# Designing a minibinder against Albugo eIF3 subunit K

The target was eukaryotic translation initiation factor 3 subunit K from Albugo.

Target sequence: MFEAQCVVEFRNVDSSSRSQIQEKLLEISKSNQLYSVELVDLLEQYVTEQVENSWIDIDANFTLLRLYLIYNDRVNASHCLKILIKSLMVAPESHFVGTVSLLPASIRENEDIRAVTQAGFLLKACRFEEFWASNLDFAQEIQGFHDAIRYYIKSVVQTSHSRIRLPVLRKMLNVSEKEMQALVSAENWTCEDDLIRFPGNGENQMRPKRFHEKIECEDVFKVIYTVVK

Starting binder: GSFEDEVMKIVFAILDSPDDGENIEEKKAQIIGLIKHLVHIIRKLKERIPALRENGEDEDEIPKLRKLIKFLQNIIKVLVAELEMLESQ

All structures and binding effects described here were computed, and none was measured.

## Binder position 12 and the target's C-terminal end

With F12H/I76V/E87M, the binder was predicted to bind far less tightly than the starting design. F12, in binder helix 1, had packed against the target's Y35, R66 and I70, whereas histidine touched only Y35, with a hydrogen bond. In helix 3, the shorter V76 scarcely reached the target's I224, although M87 settled against its C217. Lost nonpolar packing probably outweighed the gains.

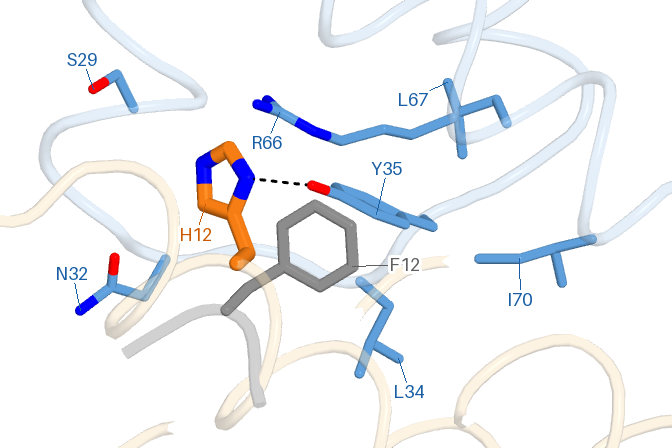
F12H beside the target's Y35, R66 and I70, with the old side chain gray, the new one orange and target residues blue. Here and below, any dashes link polar atoms that lie close in one sampled model; the text counts only contacts that most of the models share.

In the presence of K28M/K46R/Q73K, predicted binding appeared essentially unaffected. In helix 2, M28 still lay against the target's I215, and R46 kept the hydrogen bond to its V227 backbone, so both seemed to do their predecessors' jobs. K73, in helix 3, gave up glutamine's bond to that backbone without evident net cost. The starting design was retained.

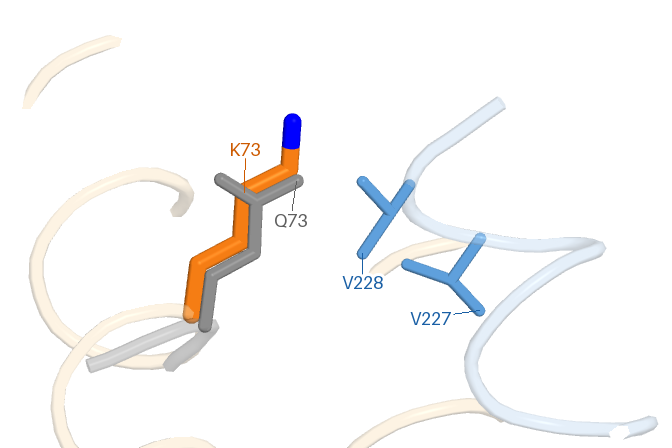
Q73K near the target's V227 and V228.

Applied to the best design so far, F12L/F71Y strongly disfavored binding in the prediction. The binder's Y71 still packed on the target's I70, but leucine made no lasting contact in place of F12, and the binder shifted. Being hydrophobic was apparently not enough at position 12, though the added hydroxyl at 71 may also have mattered.

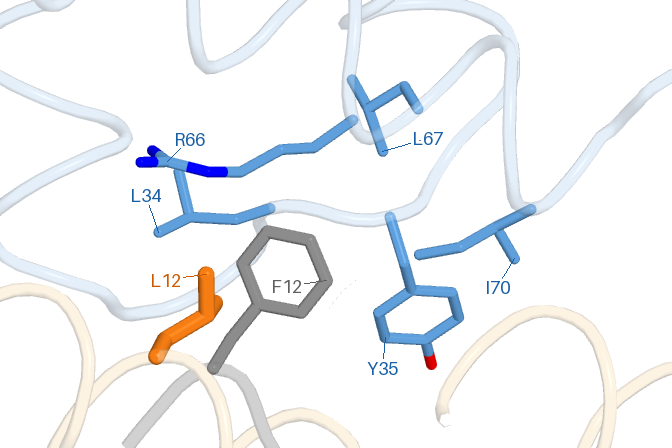
F12L with the target's Y35, R66 and I70.

## Along the binder's three helices

Predicted binding under V39A/L83P/E87I was roughly preserved. Alanine lost valine's packing on the target's V223 and V227, neither P83 nor I87 held its C217, and the binder moved, shedding further helix 2 contacts. The contacts did not explain why this was tolerated, and the variant was not kept.

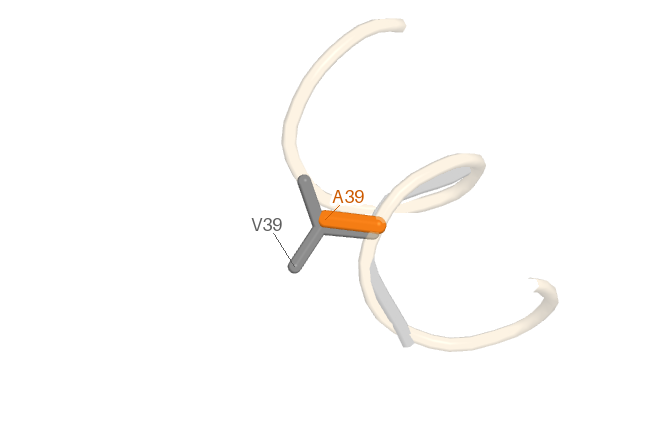
V39A, with the old binder laid onto the new pose and no target residue near enough to draw.

With F12R/M85P, the modelled binder appeared to bind much less tightly. R12 found no stable partner, and P85 abandoned methionine's contacts with the target's F62, G98 and L102. The binder shifted as well. Arginine may have been repelled by the target's R66, while proline, lacking a backbone NH, may have disturbed helix 3.

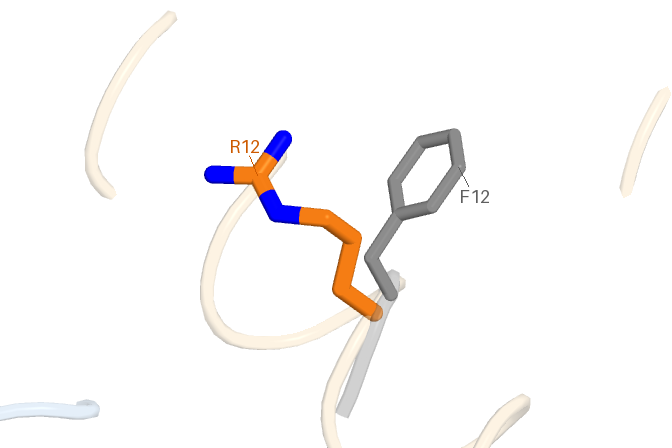
F12R, with the old binder superimposed on the new pose and no target residue within drawing range.

In the presence of L15F/S88K, predicted binding was diminished. F15, in helix 1, packed on the target's R66 as leucine had, and K88 newly reached its V97. However, the binder's R43 lost its packing on the target's V227, and its N74 lost L69. The larger side chains may have altered the fit, but the contacts gave no clear cause.

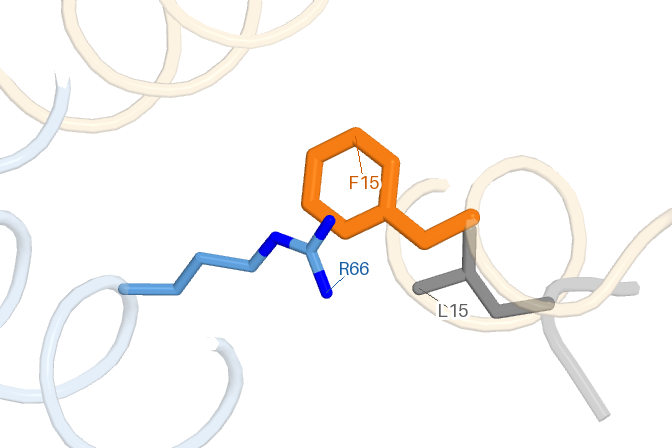
L15F against the target's R66.

Applied to the best design so far, still the starting sequence, E25D/E82D was predicted to favor binding. Each replacement shortened an acidic side chain by one methylene. Position 25, in helix 2, still only grazed the target, while D82, in helix 3, kept the salt bridge to the target's R66. A less flexible side chain might form that bridge at lower entropic cost, but neither replacement was tested alone, and a few contacts elsewhere were lost. This variant became the best design so far.

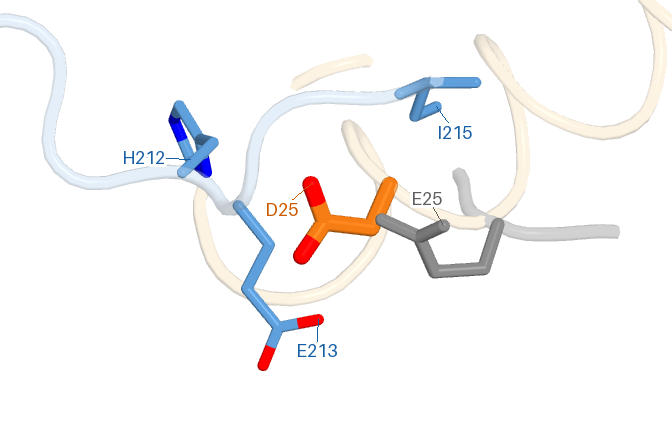
E25D near the target's H212, E213 and I215.

## Around the target's I70 and L102

Predicted binding under M8Q/I76P/A81K was severely impaired. M8, in helix 1, had packed on the target's Y35, I70 and Y71; glutamine hydrogen-bonded to the Y35 backbone and to Y71 but left I70. P76 lost the target's I224 and V228, and the binder shifted. K81 reached more of the target than alanine had, yet brought its positive charge near the target's R108. That repulsion and a proline within helix 3 were both plausible causes.

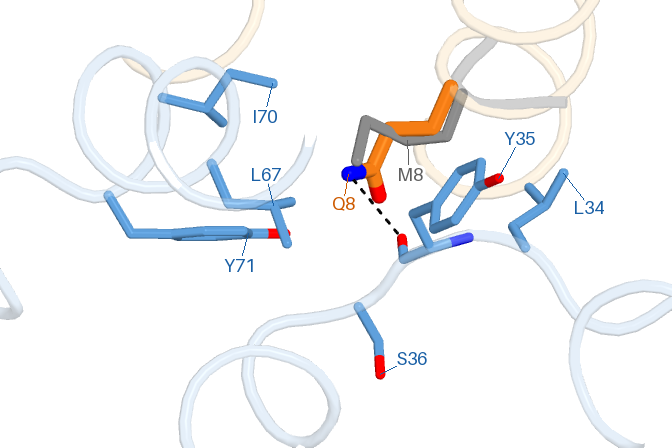
M8Q with the target's Y35, I70 and Y71, the old binder laid onto the new pose.

With M8I/N74R, the binder was expected to bind less tightly. I8 only brushed methionine's three partners. N74, in helix 3, had packed on the target's I70 and hydrogen-bonded to its backbone, and arginine did neither. A short amide probably suited this close approach better, although the two replacements could not be separated.

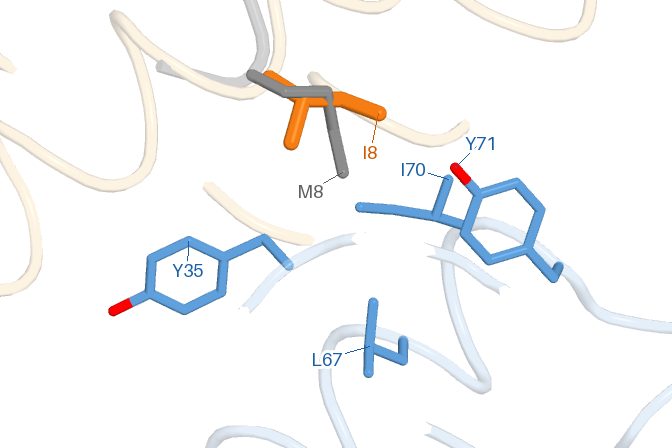
M8I beside the target's Y35, I70 and Y71.

In the presence of N74F/A81Y, predicted binding was greatly diminished, and the binder could not be placed reliably. N74 had sat against the target's I70, and A81 against its L102. Aromatic rings may have been too bulky there, and phenylalanine's side chain could not supply asparagine's hydrogen bond.

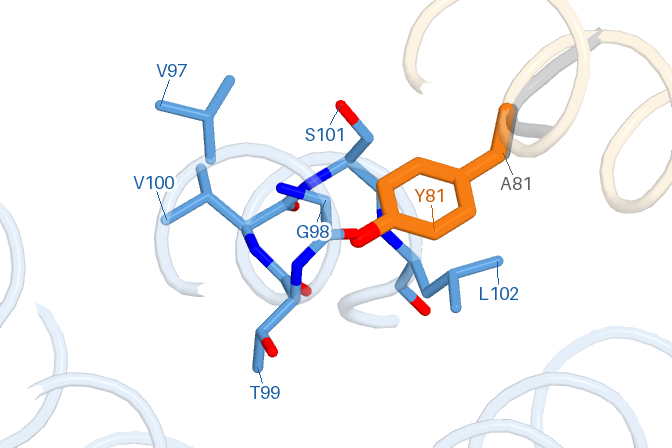
A81Y near the target's G98, S101 and L102, with the variant laid onto the earlier design's pose.

Applied to the best design so far, K28Y/Q73L/L83F disfavored binding in the model. Y28 and F83 turned glancing contacts with the target's H212 and C217 into packing. L73, however, lost glutamine's hydrogen bond to the target's V227 backbone and its contact with V228, while the binder's N74 stopped packing on the target's I70. The extra aromatic packing apparently failed to compensate.

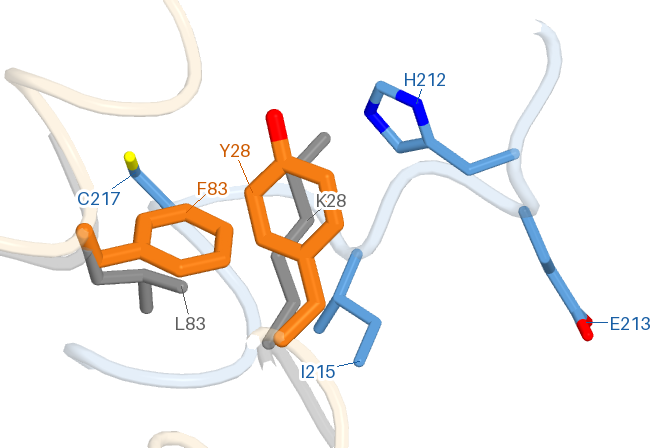
L83F and K28Y with the target's H212, I215 and C217.

## The target's R66 and its surroundings

Predicted binding under L15D/K28P was sharply impaired. D15 exchanged leucine's packing on the target's R66 for a salt bridge, and P28 lost lysine's faint contacts with its H212 and I215. An exposed salt bridge often gains little because both charges must shed water, and proline may also have distorted helix 2.

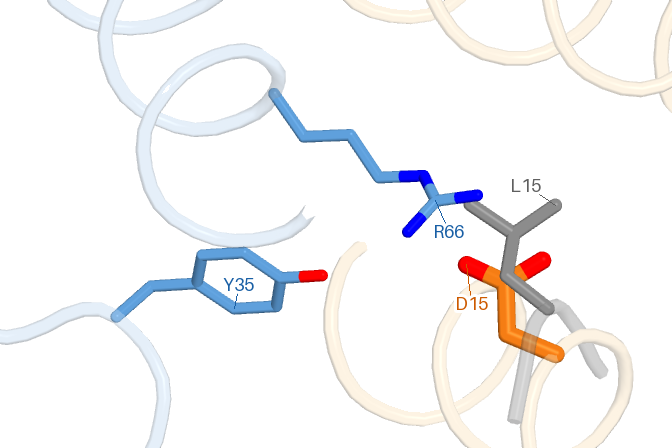
L15D beside the target's Y35 and R66.

With Q73I/V78W/S88D, the binder was predicted to bind far less tightly, and no dependable placement emerged. V78, in helix 3, had nestled among the target's R66, L69 and I70, where tryptophan probably could not fit. Isoleucine also removed the hydrogen-bonding group at 73, whereas S88 had had no lasting contact to lose.

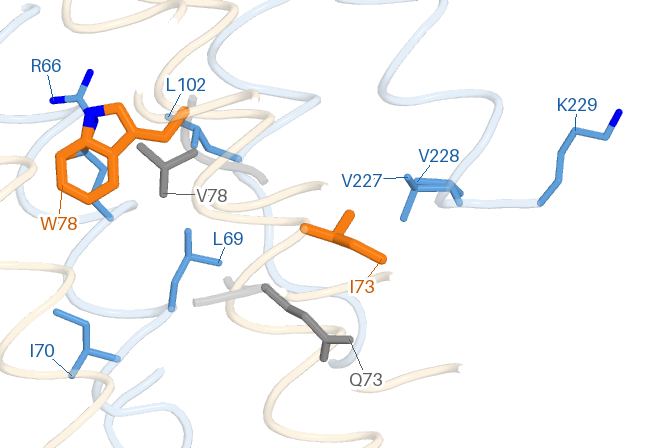
V78W and Q73I with the target's R66, L69, I70, V227 and V228.

In the presence of F12H/I35Y/D82S, modelled binding appeared much diminished. H12 left the target's R66 and I70 for the loop containing N32, to which it hydrogen-bonded. In helix 2, tyrosine lost isoleucine's packing on the target's V220 and I224. S82 could not maintain the R66 salt bridge, and the binder shifted. Two anchors had gone together, which probably outweighed the new loop contacts.

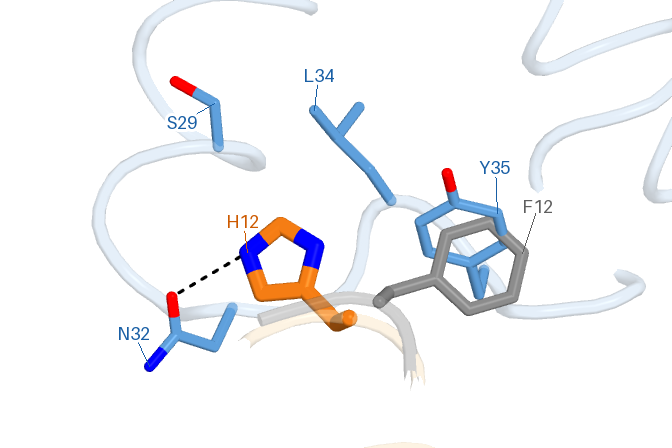
F12H near the target's N32, L34 and Y35, with the old binder laid onto the new pose.

Applied to the best design so far, K70I/Q73R/D82L was predicted to disfavor binding strongly, and the binder's placement was uncertain. K70, in helix 3, had only skimmed the target's N72, and R73 could still donate hydrogen bonds. Leucine at 82 removed the charge paired with the target's R66, making it the likeliest, though unproven, cause.

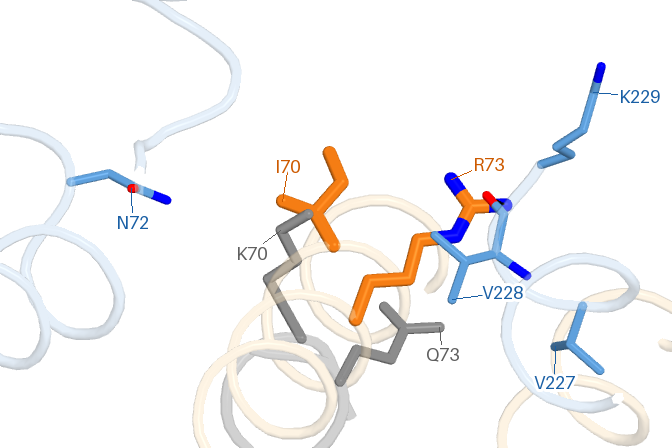
Q73R and K70I near the target's N72, V227 and V228.

## The target's Y35 loop and C-terminal helix

Predicted binding under M8G/F12Q/Q73K was improved. Q12 gave up phenylalanine's packing on the target's R66 and I70, but hydrogen-bonded to the backbone of its S29, Q33 and L34 and packed on N32, L34 and Y35. Glutamine's amide both donates and accepts hydrogen bonds, which suits exposed loop backbone. G8 kept only a trace of contact with Y35, perhaps making room for this arrangement. K73 hydrogen-bonded to the target's V228 backbone in place of V227, and the binder's D16 gained a salt bridge to the target's R11.

Q73K had also appeared in a neutral variant, hinting that helix 1 supplied the gain, but no replacement was isolated. All three were carried forward in the new best design so far.

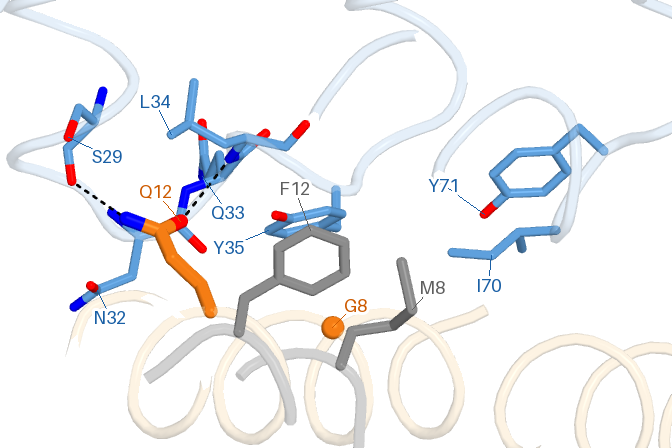
F12Q and M8G with the target's S29, N32, Q33, L34 and Y35.

With I76S/S88H, the modelled binder appeared to bind much less tightly. Serine lost isoleucine's packing on the target's I224, and H88 only grazed its V97. The binder shifted, pulling its I32 and I35 off the target's V220 and I35 off I224 too. As valine and proline had suggested, position 76 seemed to need a sizeable hydrophobic side chain.

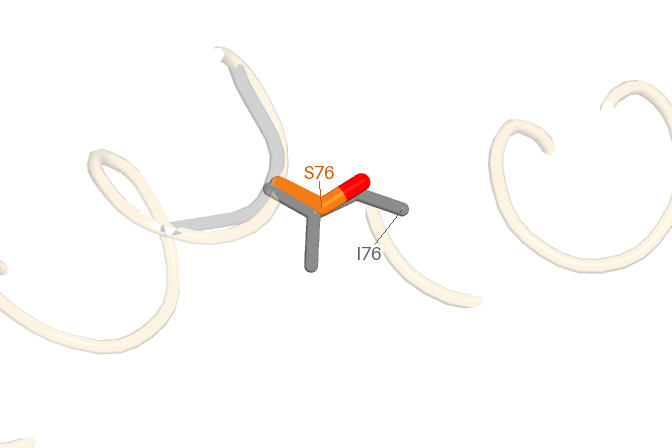
I76S, with the old binder laid onto the new pose and no target residue close enough to show.

In the presence of L15A/E87D, predicted binding was greatly diminished. Both shorter side chains nearly lost their partners: the target's R66 for A15 and its C217 for D87. The binder's L83 also left C217, and its K46 lost the bond to the target's V227 backbone. Position 87 had changed in a neutral variant, so the loss of leucine was the stronger suspect.

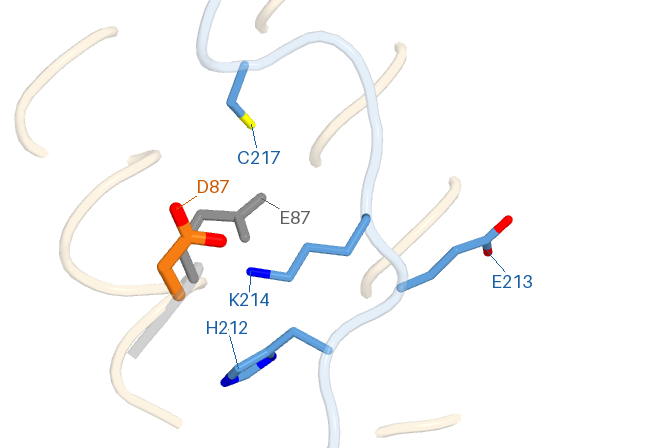
E87D near the target's H212, K214 and C217.

## What the target wants from a binder

The best design overall combined E25D/E82D with M8G/F12Q/Q73K. It was predicted to bind far better than the starting design, with a confidently modelled interface.

Final binder: GSFEDEVGKIVQAILDSPDDGENIDEKKAQIIGLIKHLVHIIRKLKERIPALRENGEDEDEIPKLRKLIKFLKNIIKVLVADLEMLESQ

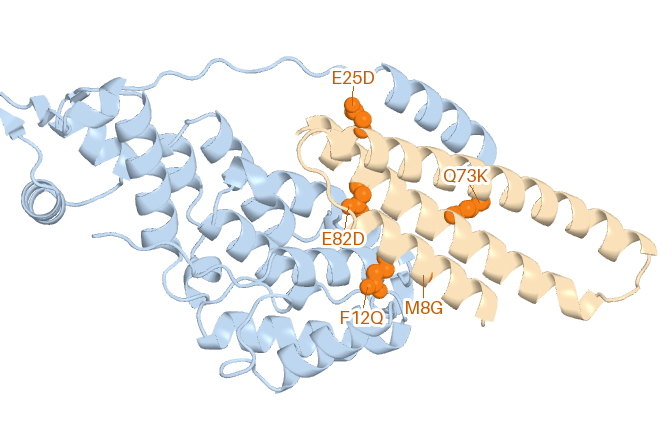
The final complex, with the target pale blue, the binder pale orange and side chains that differ from the start as orange spheres.

The predictions favored aliphatic side chains against the target's C-terminal helix, especially the binder's I35 and I76 near V220 and I224. Around the target's R66 and I70, they favored leucine at binder position 15, aspartate at 82, a compact valine at 78 and asparagine at 74, with M85 reaching F62 and L102. They also favored hydrogen bonds to exposed target backbone: from glutamine at 12, accompanied by glycine at 8, and from polar side chains at 46 and 73. Binder positions 39, 83 and 87 seemed more forgiving.

The predictions generally argued against helical prolines, bulky side chains at 74, 78 or 81, smaller ones at 15 or 76, aliphatic ones at 73, and removal of the acid at 82. Because every variant carried several replacements, these preferences remained inferences about individual positions.